ComK is a competence protein from the Bacillaceae, and here it is the target of a 63-residue minibinder. The site combines strands bearing several basic side chains with neighbouring loops rich in tyrosine, serine and threonine. All structures and binding effects below are a model's predictions, not measurements.

Target sequence: MRSEEKPEYIIEKQTKAIMTKNTTYYRTQILEGGKKRHSSYTLEHILDQSCIAFGSSLKGRKDAVKEILHSASKLPVPIDTDSGLYMLPTSSLKSNDCVWLAYHHIKFYEGRDDKTFIGFRDGTGIYVNASYNIIDMQHKRTSQLIIYFNREKIFGGRGST

Starting binder: MTQLEKNKAVVKAYFKEYGVLEAYDSEREQEKIASTLKKYLPDFSREEIKIGLEALNEELKND

Backbone model:
Amino acid sequence: MRSEEKPEYIIEKQTKAIMTKNTTYYRTQILEGGKKRHSSYTLEHILDQSCIAFGSSLKGRKDAVKEILHSASKLPVPIDTDSGLYMLPTSSLKSNDCVWLAYHHIKFYEGRDDKTFIGFRDGTGIYVNASYNIIDMQHKRTSQLIIYFNREKIFGGRGST
Amino acid sequence: MTQLEKNKAVVKAYFKEYGVLEAYDSEREQEKIASTLKKYLPDFSREEIKIGLEALNEELKND
């Protein structure tokens, strides 16, 4: 397949964040390394196509995560468990201020009033419109999910849980 | 076509070619992109394509 003909953004290792950005010309903003990229596709479309590129739909992955985390909303999503690519949302996917963050790019997060600063490992950062408690919960839930998918490697099968 | 409609057609061609929208920093890069997009916009002059690219770039850089 010619890479020049792929008309759609796929979440990859260098993706730090993706978010809805409604403008005259595009719908989604993407943060990568030191640059901003944009798409005419919706955030949900990009998530689903990225999931499909790695073997199954967004819905199927959410259904699995719902069972693993015993939760129904704001579910983190594994995009590629083999390379450690996990995305976590700051709010409902339908919210105009929803941001999806790549877990492995997050270095720290600090609350400021009702918002949170996300510090990325490359020294950049963004504010997200979610409280510290929400971000901390989402980060911890994503850590739990990562442990779940890597339990054989971490525990050698003796915990089988 | 209105100018906005022309600009949107240029952005659509850009997105079709590259799969993402990304700011550029130089007139040389703008000219290269305009030349590349001509295949999608045979009825647009090079200047019309550049006007659309500038409108896109302004929006991207203000974001």
């Amino acid at each position: 397949m010619r890479s020049e003909e792929k008309p759609e953004y796929i979440i990859e290792k260098q993706t730090k964040a993706i978010m809805t950005k409604n403008t005259t010309y595009y719908r989604t903003q993407i943060l990568e390394g030191g640059k901003k990229r944009h798409s005419s596709y919706t955030l949900e479309h990009i998530l689903d196509q990225s999931c499909i590129a790695f073997g199954s739909s967004l819905k199927g992955r959410k259904d699995a995560v719902k069972e693993i985390l015993h939760s129904a909303s704001k579910l983190p999503v594994p995009i590629d468990t083999d390379s450690g690519l996990y995305m976590l949302p700051t709010s409902s996917l339908k919210s105009n201020d929803c941001v999806w963050l790549a877990y492995h790019h997050i270095k720290f997060y600090e609350g400021r009033d009702d918002k949170t600063f996300i510090g990325f490992r490359d020294g950049t950062g963004i504010y997200v419109n979610a409280s510290y408690n929400i971000i901390d919960m989402q980060h911890k839930r994503t850590s739990q999910l990562i442990i779940y998918f890597n339990r054989e490697k971490i525990f050698g099968g003796r915990g089988s849980t | 076509m209105t100018q906005l409609e022309k600009n949107k057609a240029v952005v659509k061609a850009y997105f079709k070619e590259y799969g993402v929208l990304e700011a550029y920093d130089s007139e040389r890069e703008q000219e290269k992109i305009a030349s590349t997009l001509k295949k999608y916009l045979p009825d647009f002059s090079r200047e019309e394509i550049k006007i659309g690219l500038e409108a896109l770039n302004e929006e991207l850089k203000n974001d």

The binder's helix 1 and helix 3 both meet target Y25, and helix 3 also rests on Y26 and H38. A binder loop runs along the target strand from K35 to H38, while the terminal D63 makes a cluster of polar contacts. The starting design is the first running best.

## Round 1: L60I

With L60I, the binder's predicted hold on the target loosens. L60, in helix 3, packs against target Y26 and H38, whereas isoleucine reaches only H38. Binder F15 and L56 pick up Y26, but F15 leaves Y41 and D63 loses its backbone hydrogen bond to target K36. Branching near the backbone may suit this space poorly.

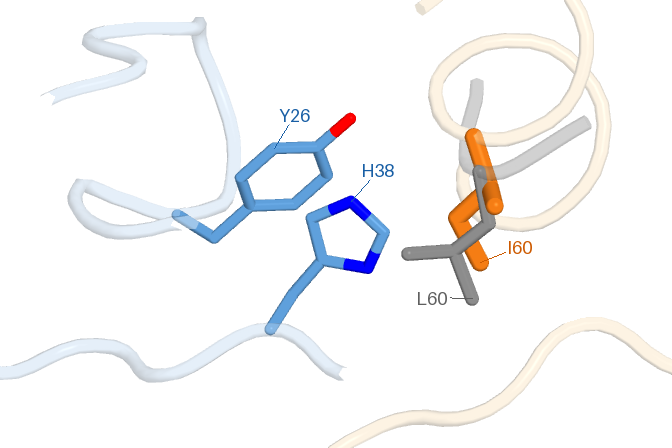
L60I beside target Y26 and H38, with the old side chain in gray, the new one in orange and target residues in blue. These views use one predicted model apiece and draw its polar contacts as dashes; the text follows the consensus of the predictions, so the two can differ.

## Round 2: D63W

Per the model, D63W probably lowers affinity sharply. The aspartate forms a salt bridge with target K21 and hydrogen bonds to Y26, Q29 and H38, none of which a bulky, uncharged indole is likely to reproduce. The variant has no reliable docked structure, so this explanation rests on the old contacts alone.

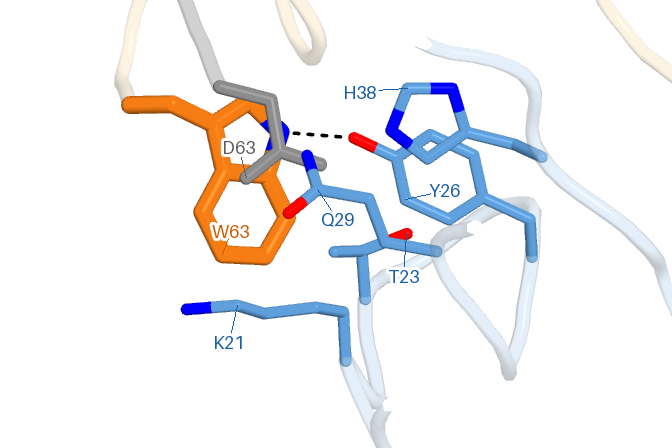
D63W with target K21, T23, Y26, Q29 and H38.

## Round 3: E59D

Predicted binding deteriorates after E59D. In helix 3, E59 lies across target T23, Y25 and Y26 and makes a backbone hydrogen bond to Y26. Aspartate hydrogen-bonds to T23 and still touches Y25, but loses Y26 entirely. The charge is unchanged, so length appears to matter.

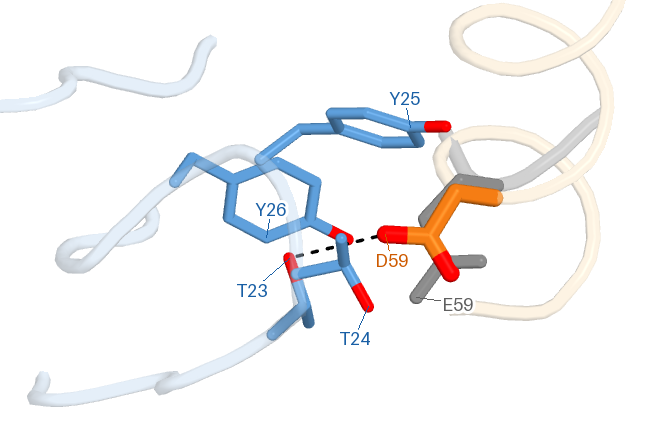
E59D with target T23, T24, Y25 and Y26.

## Round 4: F15I

The F15I binder is expected to bind more weakly than the running best. F15, in helix 1, covers target S39, S40 and Y41, which the shorter isoleucine only grazes. New contacts elsewhere, from binder L4 to target Y25 and from E59 to T23 and T24, apparently do not compensate.

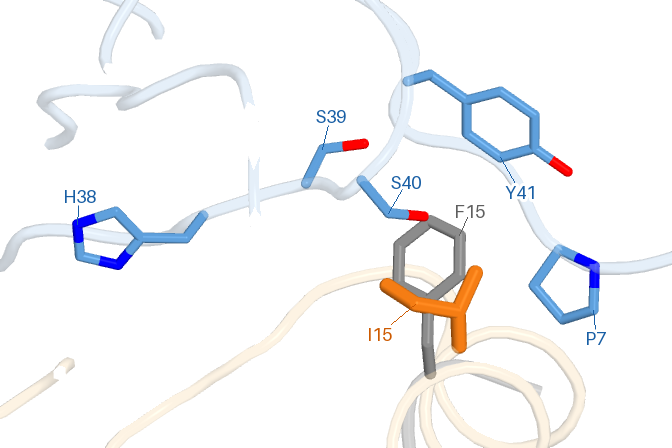
F15I with target P7, H38, S39, S40 and Y41.

## Round 5: E22D

The E22D variant should bind more tightly than the running best. In the binder's loop, glutamate forms salt bridges with target K35 and R37, while aspartate keeps only the one to R37. The contacts do not explain the gain, though a shorter side chain may give up less freedom on binding. E22D is carried forward.

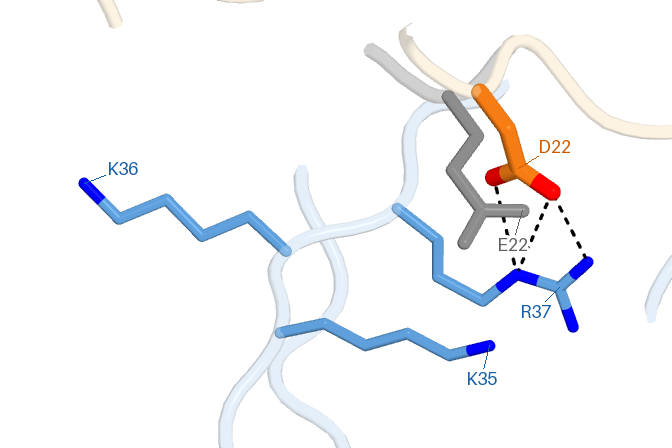
E22D with target K35, K36 and R37.

## Round 6: F15W

With F15W, the modelled hold on the target loosens greatly. Tryptophan retains target S40 and Y41 but loses S39, although binder L21 gains a hydrogen bond to H38. The larger ring may fit awkwardly against the serines.

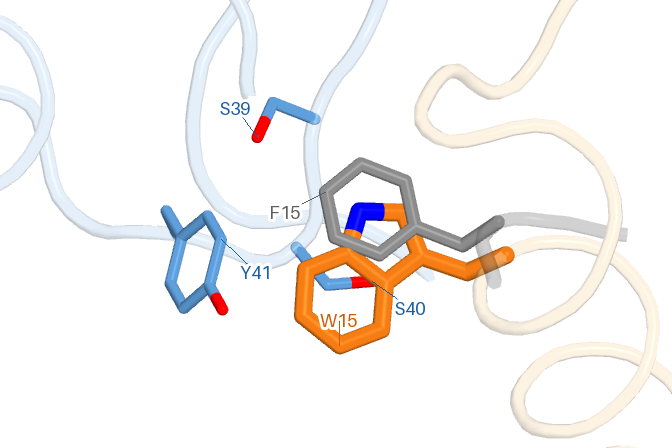
F15W with target S39, S40 and Y41.

## Round 7: F15Y

The model suggests that F15Y cuts affinity steeply. Tyrosine keeps the packing against target S39, S40 and Y41 and adds a hydrogen bond to S39. These contacts do not account for the loss, and they show that an extra hydrogen bond guarantees nothing.

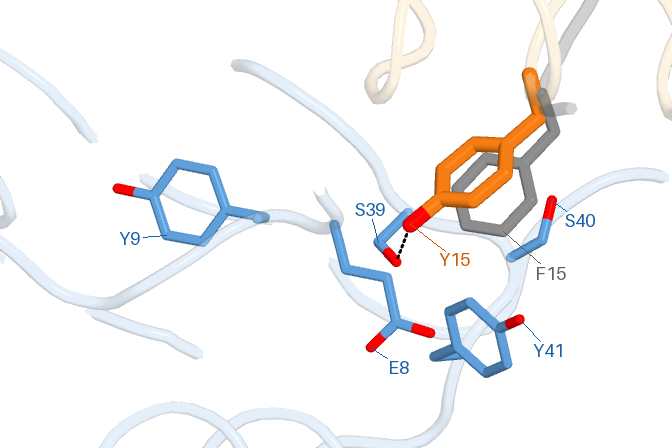
F15Y with target E8, Y9, S39, S40 and Y41.

## Round 8: V11W

Computed binding deteriorates severely after V11W. V11, in helix 1, is one of several binder residues gathered around target Y25. The model cannot place the variant with confidence; plausibly, tryptophan crowds the space that the tyrosine needs.

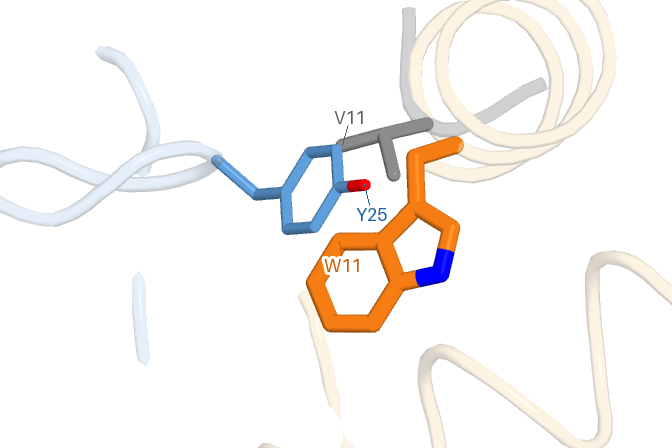
V11W with target Y25.

## Round 9: L56D

The L56D binder is predicted to bind far more weakly than the running best. L56 meets target Y25 from helix 3, and again the variant yields no dependable complex. A carboxylate probably pays heavily for losing water in this nonpolar setting, and it may also unsettle the helix.

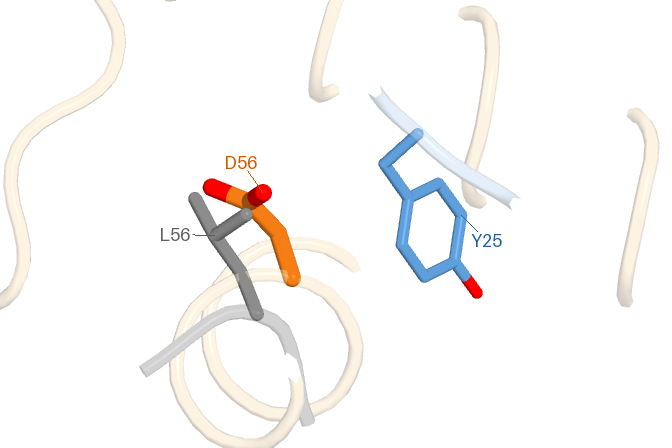
L56D with target Y25.

## Round 10: L60M

The L60M variant should bind less tightly than the running best. Methionine packs against target H38 and makes a backbone hydrogen bond to Y26, but no longer packs against that ring. Binder F15 and L56 take up Y26, F15 leaves Y41, and D63 loses its K21 salt bridge and K36 hydrogen bond. These losses seem to outweigh a new bond from binder E59 to the target T24 backbone.

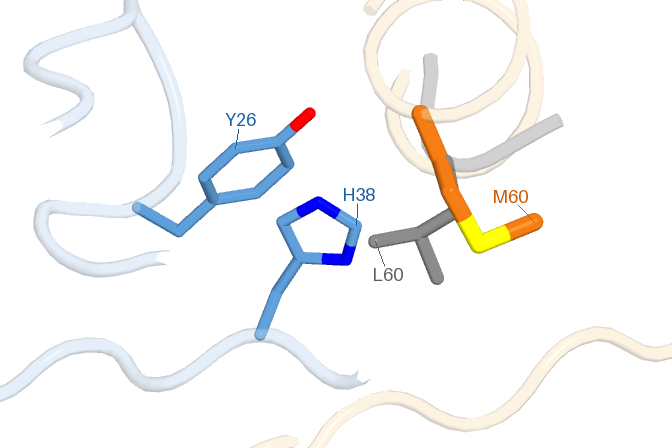
L60M with target Y26 and H38.

## Round 11: L60Y

With L60Y, the predicted hold weakens. Tyrosine touches only target H38; binder F15 again trades Y41 for Y26, and D63 loses its bond to K36. Three differently shaped replacements now share this pattern, suggesting that position 60 needs to pack against both target rings.

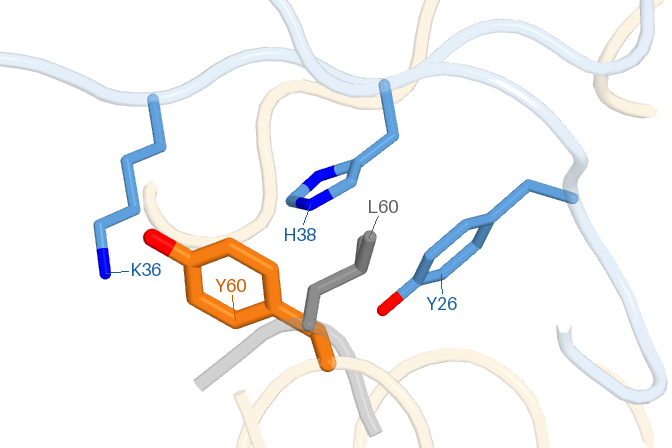
L60Y with target Y26, K36 and H38.

## Round 12: D22Q

According to the model, D22Q probably lowers affinity by a wide margin. The salt bridge to target R37 becomes a neutral hydrogen bond, and binder D63 loses its bond to Q29. Since both acidic residues fare better, negative charge appears important beside this basic strand.

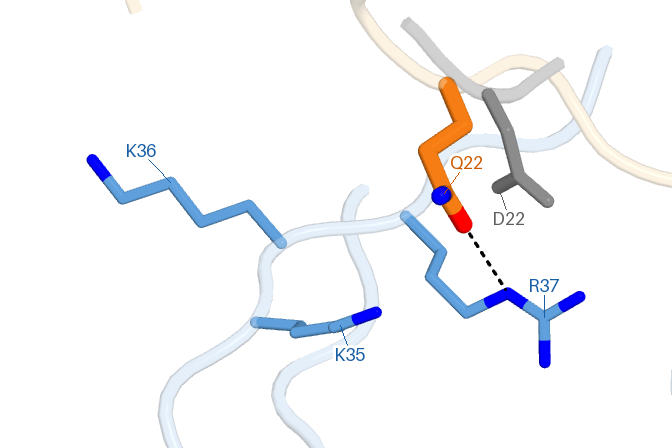
D22Q with target K35, K36 and R37.

## Round 13: L21N

Predicted binding falls off sharply after L21N. The loop residue L21 packs against target Y26 and H38 and pairs its backbone with that of H38. Asparagine loses this arrangement and merely brushes R37 and H38, while binder F15 and D63 also shed contacts. The leucine probably anchors the loop against the strand.

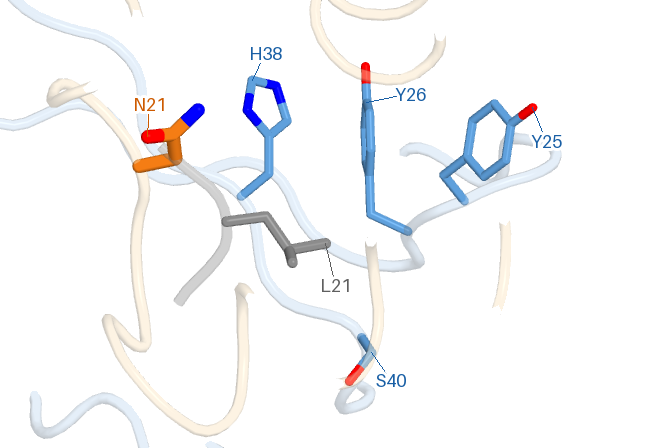
L21N with target Y25, Y26, H38 and S40.

## Round 14: F15Q

The F15Q binder is expected to bind more strongly than the running best. Glutamine still packs against target Y41, and it hydrogen-bonds to S39, S40 and the S40 backbone. A slender, flexible amide can presumably satisfy these groups in a way that the rigid tyrosine cannot. Binder L21 shifts from target Y26 toward the serines, and L4 gains Y25 as L56 loses it. F15Q is carried forward alongside E22D.

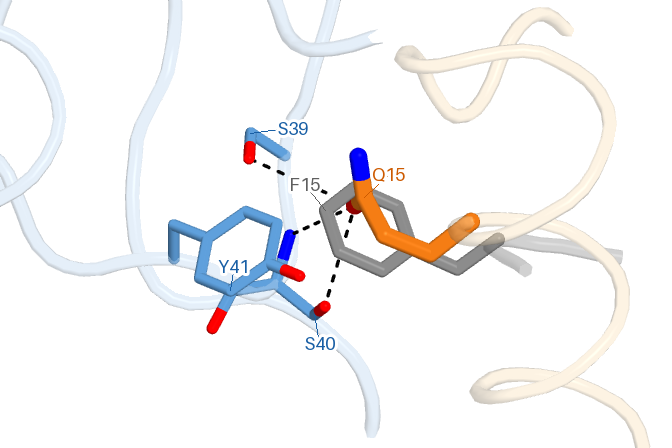
F15Q with target S39, S40 and Y41.

## Round 15: L60M

The L60M variant, now built on Q15, should bind more tightly than the running best. This time methionine packs against both target Y26 and H38, as leucine does. Binder L21 and L56 also contact Y26, and G19 forms a backbone hydrogen bond with target Y9. Only position 15 differs from round 10, so the effect of methionine depends on that residue, perhaps because glutamine does not compete for Y26 as phenylalanine does. L60M is carried forward.

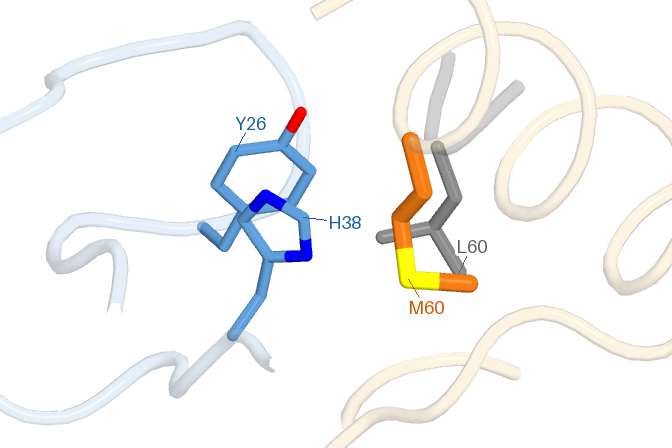
L60M with target Y26 and H38.

## Round 16: D63W

With D63W, the computed hold on the target loosens. Tryptophan packs against target K21 and makes backbone hydrogen bonds to Q29 and K36, but the salt bridge and the bonds to Y26 and H38 disappear. Binder L21 and L56 also lose Y26. The penalty is smaller than in round 2, yet both results point to the value of the aspartate's polar network.

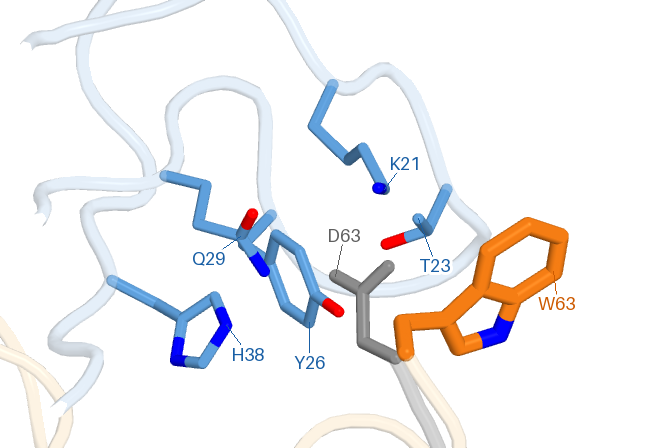
D63W with target K21, T23, Y26, Q29 and H38.

## The resulting design

The best design overall carries F15Q+E22D+L60M. It is predicted to bind much more strongly than the starting binder, and its interface is modelled with confidence.

Final binder: MTQLEKNKAVVKAYQKEYGVLDAYDSEREQEKIASTLKKYLPDFSREEIKIGLEALNEEMKND

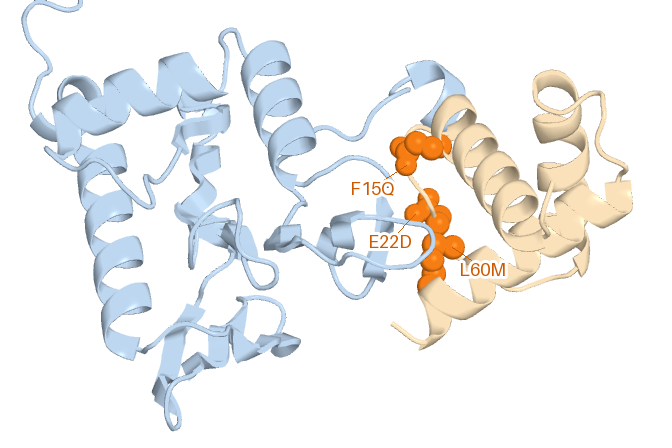
The whole final complex, with the target in pale blue, the binder in pale orange and the side chains that differ from the start as orange spheres.

## What the target asks of a binder

The predictions favor close nonpolar packing around target Y25, Y26 and H38. On the binder, this means a small hydrophobic residue at 11, leucine at 21 and 56, and a side chain at 60 that reaches both Y26 and H38, preferably methionine when 15 is glutamine. Position 59 does better with the reach of glutamate than with aspartate.

Around this core, the model prefers specific polar partners: glutamine at 15 for target S39 and S40, aspartate at 22 for R37, and aspartate at 63 for K21, Y26, Q29 and H38. The changes to avoid are tryptophan at 11 or 63, isoleucine or larger rings at 15, asparagine at 21, aspartate at 56, and loss of the charge at 22. Position 60 deserves retesting whenever position 15 changes, because the same edit can be predicted to hurt in one background and help in another.